User: The target is acyl-CoA dehydrogenase from Penicillium: MAISPHASYSLEDVASHNQENSLWVIIDDKIFDLTSYLDDHPGGKKVLLSVGGQDATKKYHKYHRPAIMHKYGNDLCIGTLRRDSKPGKGLQKLFSSIFHR

The starting antibody Fv, numbered sequentially along each chain, is: VH: EVQLQESGPSLVKPSQTLSLTCSVTGDSINDWSFSWIRKFPGNKLEYMGYIDLFWFTFYHPSLKSRISITRDTSKNQHYLQLSSVTTEDTATYYCANTSRSYWGEGTLVTVSA VL: DIVLTQSPATLSVTPGDSVSLSCRASQSVDDELHWYQQKSHESPRLLIKYASKLMSGIPSRFSGSGSGTDFTLSINSVETEDFGMYFCQQNDDPPPTFGGGTKLEIK

Co-folded model of the target and the binder:
């Protein structure tokens, strides 16, 4: 596969991955597949499942430095979060920025 | 092959801070979680806490005010600090990745005046 | 904290005997119950995780069963290398806890 960039997923796509056989977490708009880690978590499955399919960015940055995620988190990264706007929202934001400047 | 080795003092005085290092050698283990477990005289085991691959920590509630577990992935080391020790903290201390069954040899720490 | 009660505290057997060790939890831990062996002067070794999943490299004479609150570790035809301490451990509800252990000793 000559070009295979990371896939882009919506919040709804990620939200369904909150199960033992598919467990995804969002950190800094990156999506990490923790499914193979679930059985290795010393605090058990419930702890990880409770954050599955969710954006854990604030919780992560409370306790971690961003550079560490870059180093080994990329091995578990499967894509990026697409933050969809309602079709008119982005255009209204652009117009507001242009006209009020 | 992965090997874990605890290092630190074998004798600590009451009220001091116990500091132990877990050194990991072998394959890269950046995506591993590590735990500290101690065995008291009388063969009782206590799960003191862990640090996971995202550096979230968990501490046993009875130790939460005195314990710190940290890691340095550039050195492949994990650390335990236990402050304000008493003789009841005398135990053999293990670092481990329990789910993969990798344990250090354990280090006996005696807290005595 | 979830209390794990292991029985018997000591089990004296002759090599070749088959034995069962019990672990009972103070509340359900579903299948998040794990069994460890610790021989004299050694570190613990994981035998079985998730009640019944035998770890790679562990002899097939070891098996585990149970769910919820009642769990059993079975050893078919005990060998001399099997003597030592056996602990159950749960990580369903924090904190993770260990049972008090069963000592398997030669009769």
């Amino acid at each position: 596969m000559a070009i295979s960039p990371h896939a882009s997923y919506s919040l709804e796509d990620v939200a369904s991955h909150n199960q033992e056989n598919s467990l995804w977490v969002i950190i800094d708009d990156k999506i990490f597949d923790l499914t193979s880690y679930l059985d290795d978590h010393p605090g058990g499955k419930k702890v990880l499942l409770s954050v599955g399919g969710q954006d854990a960015t604030k919780k992560y940055h409370k306790y971690h430095r961003p550079a560490i995620m870059h180093k080994y988190g990329n091995d578990l990264c499967i894509g990026t979060l697409r933050r969809d706007s309602k079709p008119g929202k982005g255009l209204q934001k652009l117009f507001s920025s242009i006209f009020h400047r | 092959e992965v090997q874990l080795q605890e290092s630190g003092p074998s004798l600590v005085k009451p009220s001091q801070t116990l500091s132990l290092t877990c050194s990991v050698t072998g394959d890269s283990i950046n995506d591993w979680s590590f735990s500290w477990i101690r065995k008291f005289p009388g063969n009782k085991l206590e799960y003191m806490g862990y640090i996971d691959l995202f550096w979230f920590t968990f501490y046993h509630p009875s130790l939460k005010s005195r314990i710190s577990i940290t890691r340095d992935t550039s050195k492949n080391q994990h650390y335990l600090q236990l402050s304000s020790v008493t003789t009841e903290d005398t135990a053999t201390y293990y670092c481990a990745n329990t789910s993969r069954s990798y344990w250090g040899e354990g280090t006996l720490v005696t807290v005595s005046a | 904290d979830i209390v794990l009660t292991q029985s018997p505290a000591t089990l004296s057997v002759t090599p070749g005997d088959s034995v069962s060790l019990s672990c009972r939890a103070s509340q359900s831990v579903d299948d998040e119950l794990h069994w460890y062996q610790q021989k004299s002067h050694e570190s613990p070794r994981l035998l079985i995780k998730y009640a019944s999943k035998l770890m790679s490299g562990i002899p097939s004479r070891f098996s585990g069963s149970g769910s919820g609150t009642d769990f059993t570790l079975s050893i078919n035809s005990v060998e001399t290398e099997d003597f030592g301490m056996y602990f159950c451990q749960q990580n369903d509800d924090p904190p993770p806890t260990f049972g008090g252990g069963t000592k398997l000793e030669i009769k």

Expert: Structures and binding effects here are all computed, with none tested experimentally.

User: Is it true that heavy aspartate 31 to valine with tryptophan 55 to glycine would leave binding unaffected?

Expert: No, predicted binding rises, making this the incumbent. In CDR-H2, Gly55 gives up tryptophan's backbone hydrogen bond to target His64 and packing on Ile68, while Val31 in CDR-H1 only grazes the target. The pose shifts and heavy Trp32 reaches target Leu76. Shedding bulk may allow a better fit, but neither mutation is tested alone.

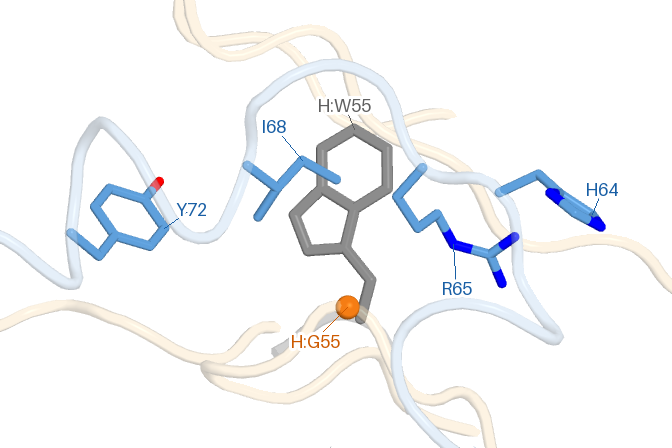
Heavy tryptophan 55 to glycine near target His64 and Ile68, with old side chain gray, new orange and target blue. The close-ups each come from a single predicted structure, whose polar contacts are dashed; the discussion ignores those that don't recur across predictions.

User: Rate light aspartate 31 to phenylalanine as positive, negative or null for affinity.

Expert: Null, by prediction, so the incumbent stays. This CDR-L1 position loses its salt bridge to target Lys45 and gains nothing steady, suggesting the bridge is dispensable.

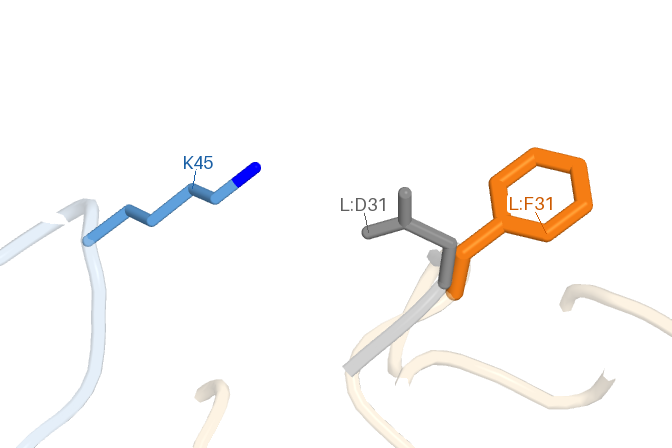
Light aspartate 31 to phenylalanine, with target Lys45.

User: Can you tell me whether heavy phenylalanine 58 to tryptophan damages the interface?

Expert: No, predicted binding holds, and the incumbent is unchanged. Neither ring makes lasting target contact from this CDR-H2 position.

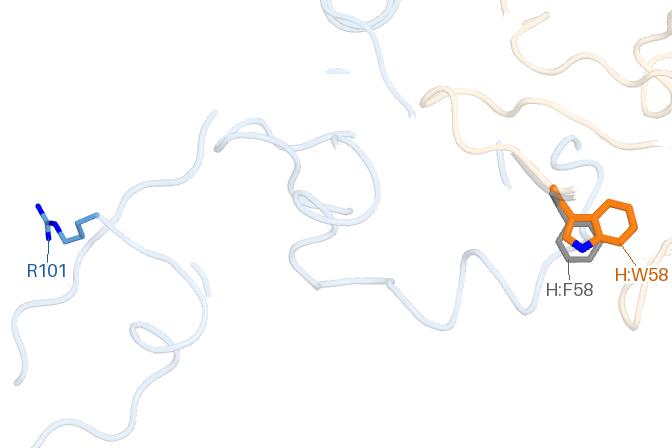
Heavy phenylalanine 58 to tryptophan, with target Arg101.

User: Will heavy tryptophan 32 to isoleucine with serine 33 to alanine engage the target more strongly?

Expert: No, about as strongly in the model, so neither is kept. Ile32 still lies against target Tyr37 and Tyr72, trading Leu76 for His70. Ala33 retains target Pro42 but lacks the hydroxyl that bonded to Tyr37.

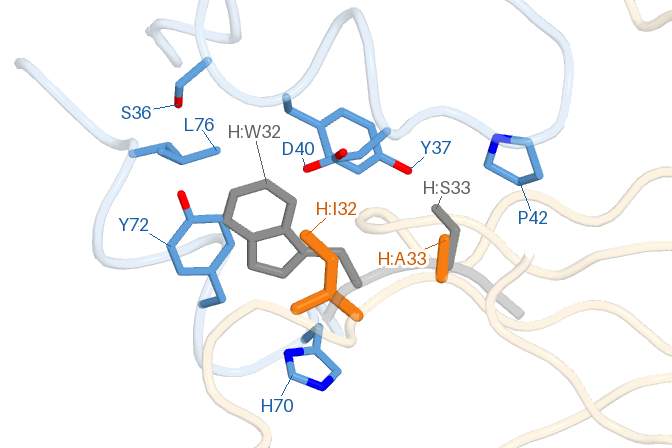
Heavy tryptophan 32 to isoleucine and serine 33 to alanine, with target Tyr37, Pro42 and Tyr72.

User: Is the variant with heavy tryptophan 32 to tyrosine and serine 99 to proline stronger or weaker than the incumbent?

Expert: Neither; it is predicted to bind equivalently and is set aside. Tyr32 touches the same target residues as isoleucine, and Pro99 in CDR-H3 rests on target Asp40 as serine does.

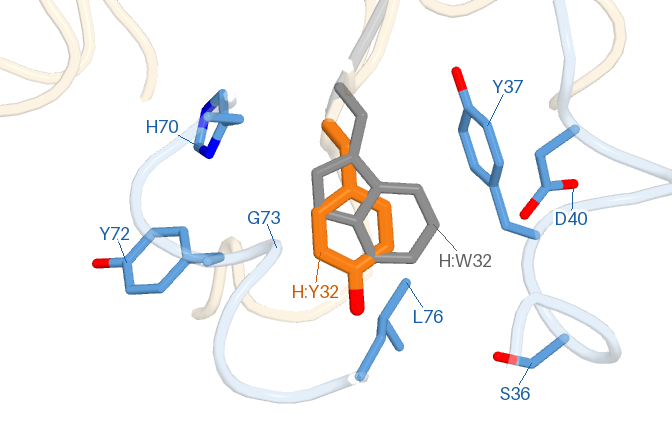
Heavy tryptophan 32 to tyrosine, with target Tyr37, His70 and Tyr72.

User: Would heavy serine 99 to proline with arginine 100 to lysine leave binding unaffected?

Expert: No, predicted binding drops, and the incumbent stands. Both positions still engage target Asp40, with lysine preserving the salt bridge. However, light Lys49 and Tyr50 lose hydrogen bonds to target Asp39, which may account for the cost.

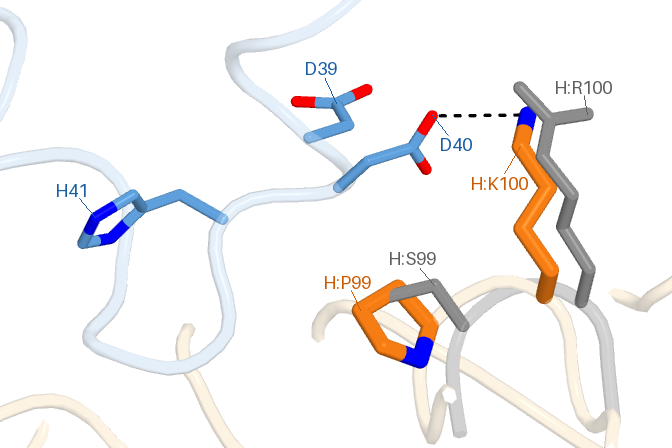
Heavy serine 99 to proline and arginine 100 to lysine, with target Asp39 and Asp40.

User: How would you rate heavy phenylalanine 54 to tyrosine?

Expert: Strongly negative for predicted affinity, so it is dropped. Phe54 in CDR-H2 nestles among target Ile27, Leu34, Tyr60 and Met69. Tyrosine loses Met69, though its backbone bonds to His64. This largely hydrophobic pocket probably accommodates the added hydroxyl poorly.

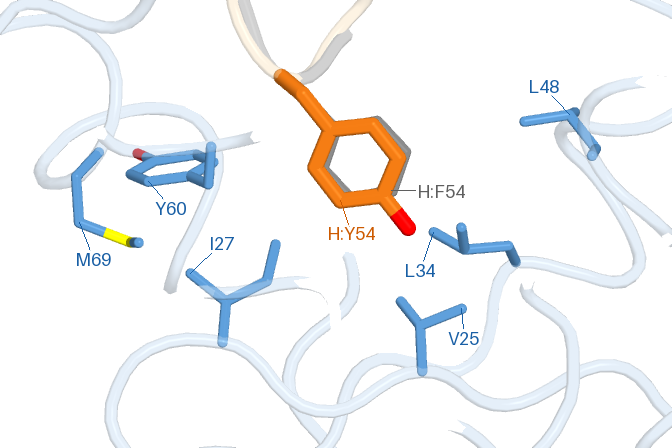
Heavy phenylalanine 54 to tyrosine, with target Ile27, Leu34, Tyr60 and Met69.

User: Does heavy threonine 57 to valine with arginine 100 to lysine damage the interface?

Expert: No, binding is predicted to benefit, and this becomes the incumbent. Val57 only brushes target Arg65, and Lys100 maintains the bridge to Asp40. New hydrogen bonds join heavy Ser33 to target Asp40 and heavy Thr73 to the target's Lys71 backbone. Lys100 also appears in the preceding weaker pair, so the credit is unclear.

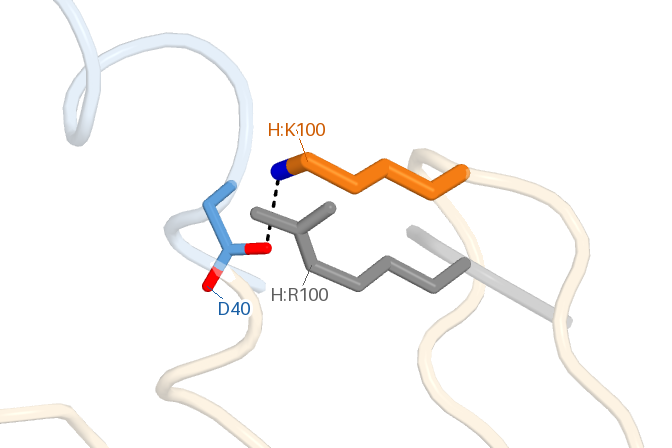
Heavy arginine 100 to lysine, with target Asp40.

User: Will heavy asparagine 97 to glutamate with light asparagine 91 to threonine strengthen binding?

Expert: No, modelled binding weakens, and both are discarded. The CDR-H3 asparagine loses its hydrogen bond to target Asp40, and the CDR-L3 one its bond to the Pro42 backbone. Glutamate may repel Asp40, while threonine may be too short.

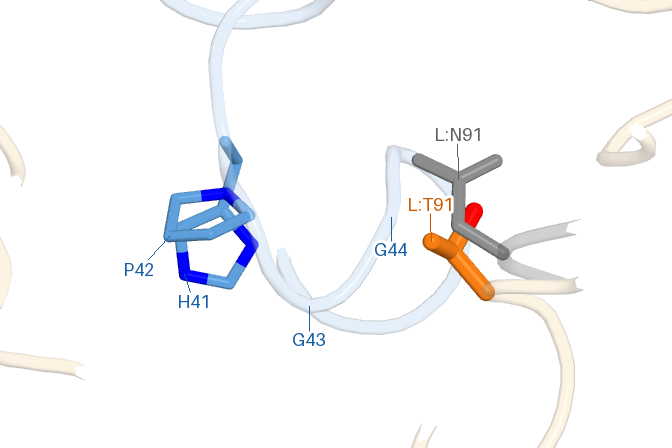
Light asparagine 91 to threonine, with target Pro42, Gly43 and Gly44.

User: Is heavy serine 28 to phenylalanine with serine 99 to glutamine a stronger or weaker binder?

Expert: A weaker one by prediction, leaving the incumbent in place. Phe28 in CDR-H1 finds no steady partner, and the longer Gln99 swaps a hydrogen bond with target Asp40 for one with the Asp39 backbone. Heavy Ile29 and Trp32 also lose interactions with target Tyr72.

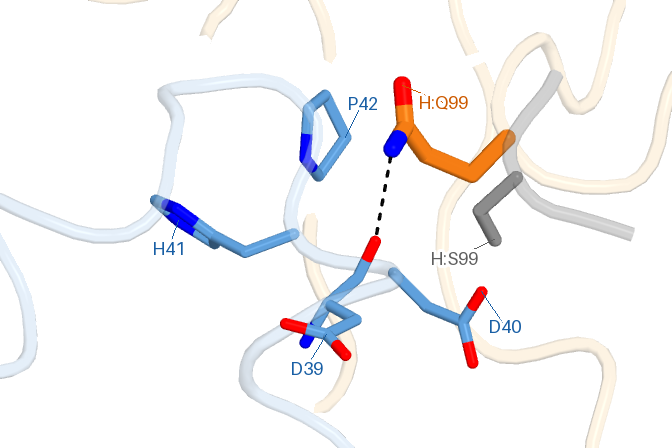
Heavy serine 99 to glutamine, with target Asp39 and Asp40.

User: Is it true that heavy tyrosine 50 to valine with valine 57 to tryptophan would leave binding unaffected?

Expert: No, predicted binding falls sharply, so neither carries forward. Tyr50 in CDR-H2 covers target Pro42 and Gly43, whereas valine reaches only Pro42. Trp57 adds packing on target Arg65. Lost coverage or added bulk could each be responsible.

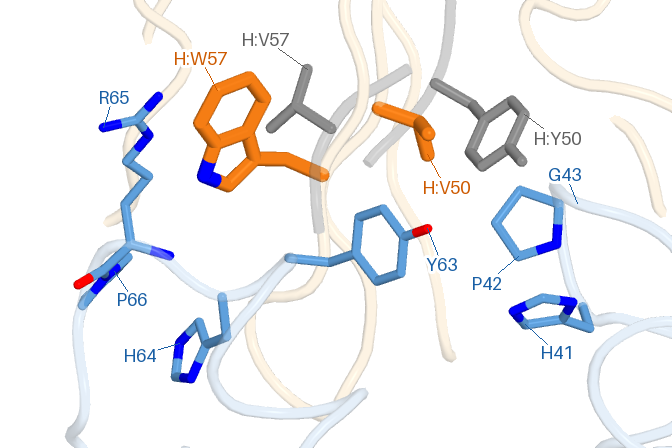
Heavy tyrosine 50 to valine and valine 57 to tryptophan, with target Pro42, Gly43 and Arg65.

User: Rate heavy serine 28 to phenylalanine with leucine 53 to arginine.

Expert: Strongly negative in the predictions, and not adopted. Phe28 again lacks steady contact. Leu53 in CDR-H2 sits against target Tyr37, Met69 and Gly73 and pairs backbones with His70. Arginine retains only Tyr37 of these, moving to Tyr72 and Leu76 as the pose shifts. A long, charged side chain plausibly suits this mostly nonpolar site badly.

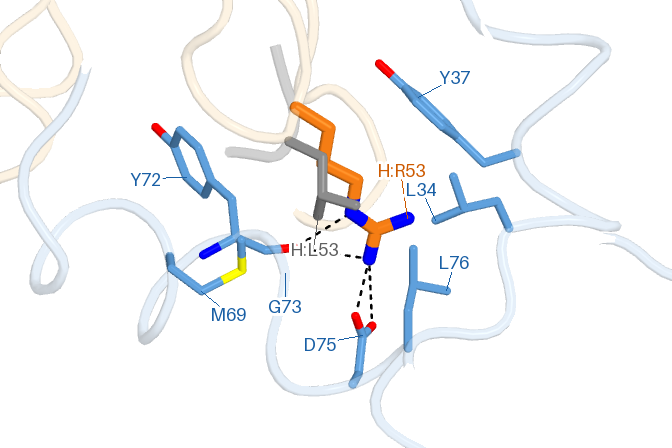
Heavy leucine 53 to arginine, with target Tyr37, Met69, Tyr72 and Leu76.

User: Can you tell me whether heavy phenylalanine 34 to tyrosine with glycine 55 to proline harms the interface?

Expert: Yes, predicted binding suffers, so the incumbent remains. Tyr34 loses a faint touch on target His70, while Pro55 gains packing and a backbone bond with Ala67. The pose moves, pulling heavy Trp32 off target Tyr37. Proline may constrain CDR-H2 awkwardly, though its effect is not isolated.

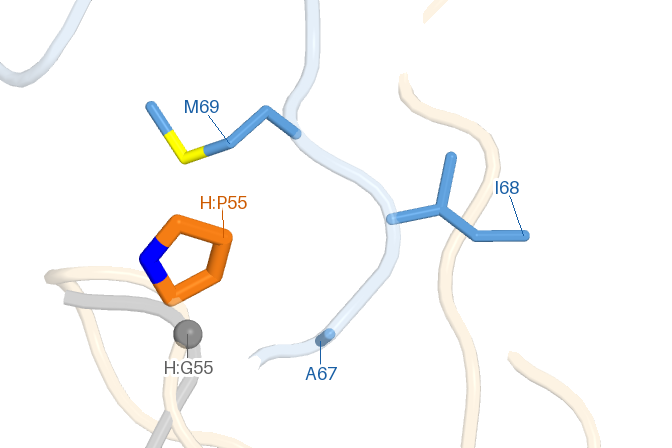
Heavy glycine 55 to proline, with the old binder laid onto the new pose, near target Ala67 and Ile68.

User: Will heavy serine 33 to tryptophan with asparagine 97 to histidine grip the target more strongly?

Expert: No, far less strongly in the model, and both are dropped. Ser33 hydrogen-bonds to target Tyr37 and Asp40. Tryptophan packs more widely, but loses the Tyr37 bond, and the pose shifts. His97 loses asparagine's bond to Asp40. Crowding of this small polar network is a possible cause.

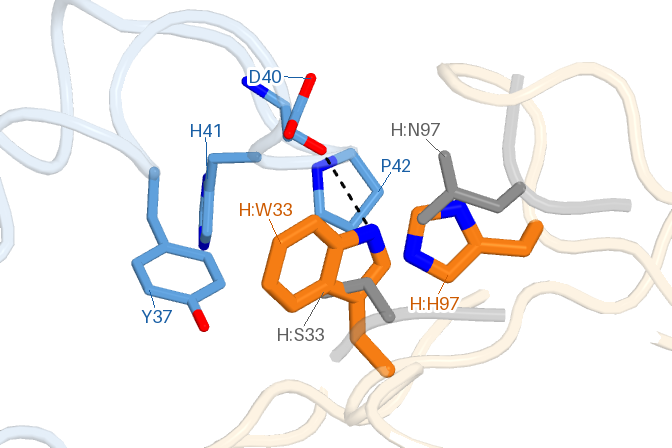
Heavy serine 33 to tryptophan and asparagine 97 to histidine, with target Tyr37, Asp40 and Pro42.

User: Which describes heavy serine 28 to arginine with leucine 53 to glycine: stronger or weaker?

Expert: Weaker, as predicted, so the incumbent holds. Arg28 makes no lasting contact. Gly53 keeps the backbone bond to target Tyr37 but forfeits leucine's packing and the His70 bond, probably leaving the site underfilled.

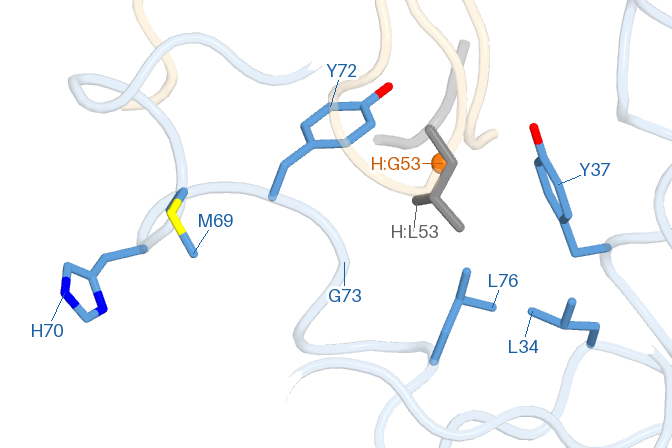
Heavy leucine 53 to glycine, with target Tyr37, Met69 and His70.

User: Would heavy tryptophan 32 to proline leave binding unaffected?

Expert: No, predicted binding rises, giving a new incumbent. Proline keeps target Tyr37 and Tyr72, adds His70, and gives up Ser36, Asp40 and Leu76. Heavy Asn30 and Leu53 now meet target Tyr72, and heavy Asp52 bonds to target His41. Isoleucine and tyrosine touch the same trio as proline in earlier paired variants without gain, so proline's rigidity may be what helps.

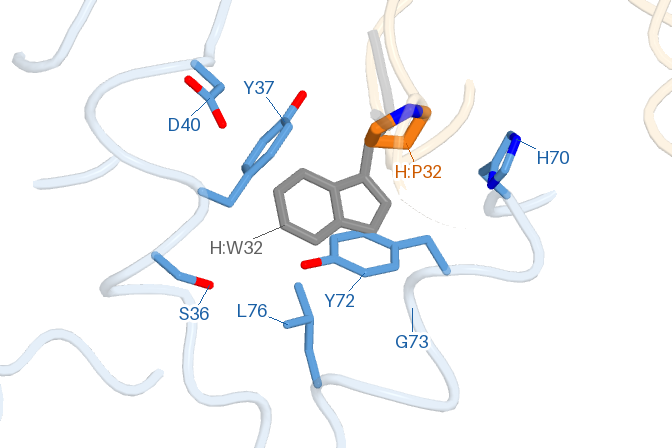
Heavy tryptophan 32 to proline, with target Tyr37, His70 and Tyr72.

User: Which design is best overall?

Expert: This one, carrying heavy Val31, Pro32, Gly55, Val57 and Lys100, is predicted to bind far better than the start: VH: EVQLQESGPSLVKPSQTLSLTCSVTGDSINVPSFSWIRKFPGNKLEYMGYIDLFGFVFYHPSLKSRISITRDTSKNQHYLQLSSVTTEDTATYYCANTSKSYWGEGTLVTVSA VL: DIVLTQSPATLSVTPGDSVSLSCRASQSVDDELHWYQQKSHESPRLLIKYASKLMSGIPSRFSGSGSGTDFTLSINSVETEDFGMYFCQQNDDPPPTFGGGTKLEIK

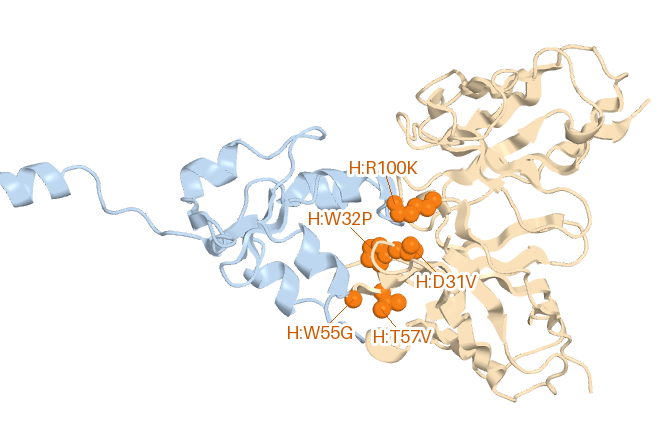
The final complex, with target pale blue, binder pale orange and changed side chains as orange spheres.

User: What does this target want from a binder?

Expert: The predictions favor nonpolar heavy-chain packing: Phe54 in the target's Ile27, Leu34, Tyr60 and Met69 pocket, Leu53 and compact Pro32 against target Tyr37 and Tyr72, and Tyr50 over target Pro42 and Gly43. They favor small polar residues at heavy 33, 97 and 99 and a positive charge at 100, near target Asp40. Light Asn91 bonds to the target's Pro42 backbone, and light-chain acids face target Lys45 and Lys46, although light Asp31 seems optional.

The clearest thing to avoid is a hydroxyl on the heavy 54 ring. Paired mutations also argue against arginine or glycine at heavy 53, bulk at 28, 33 or 57, shrinking 50, proline at 55 and an acid at 97.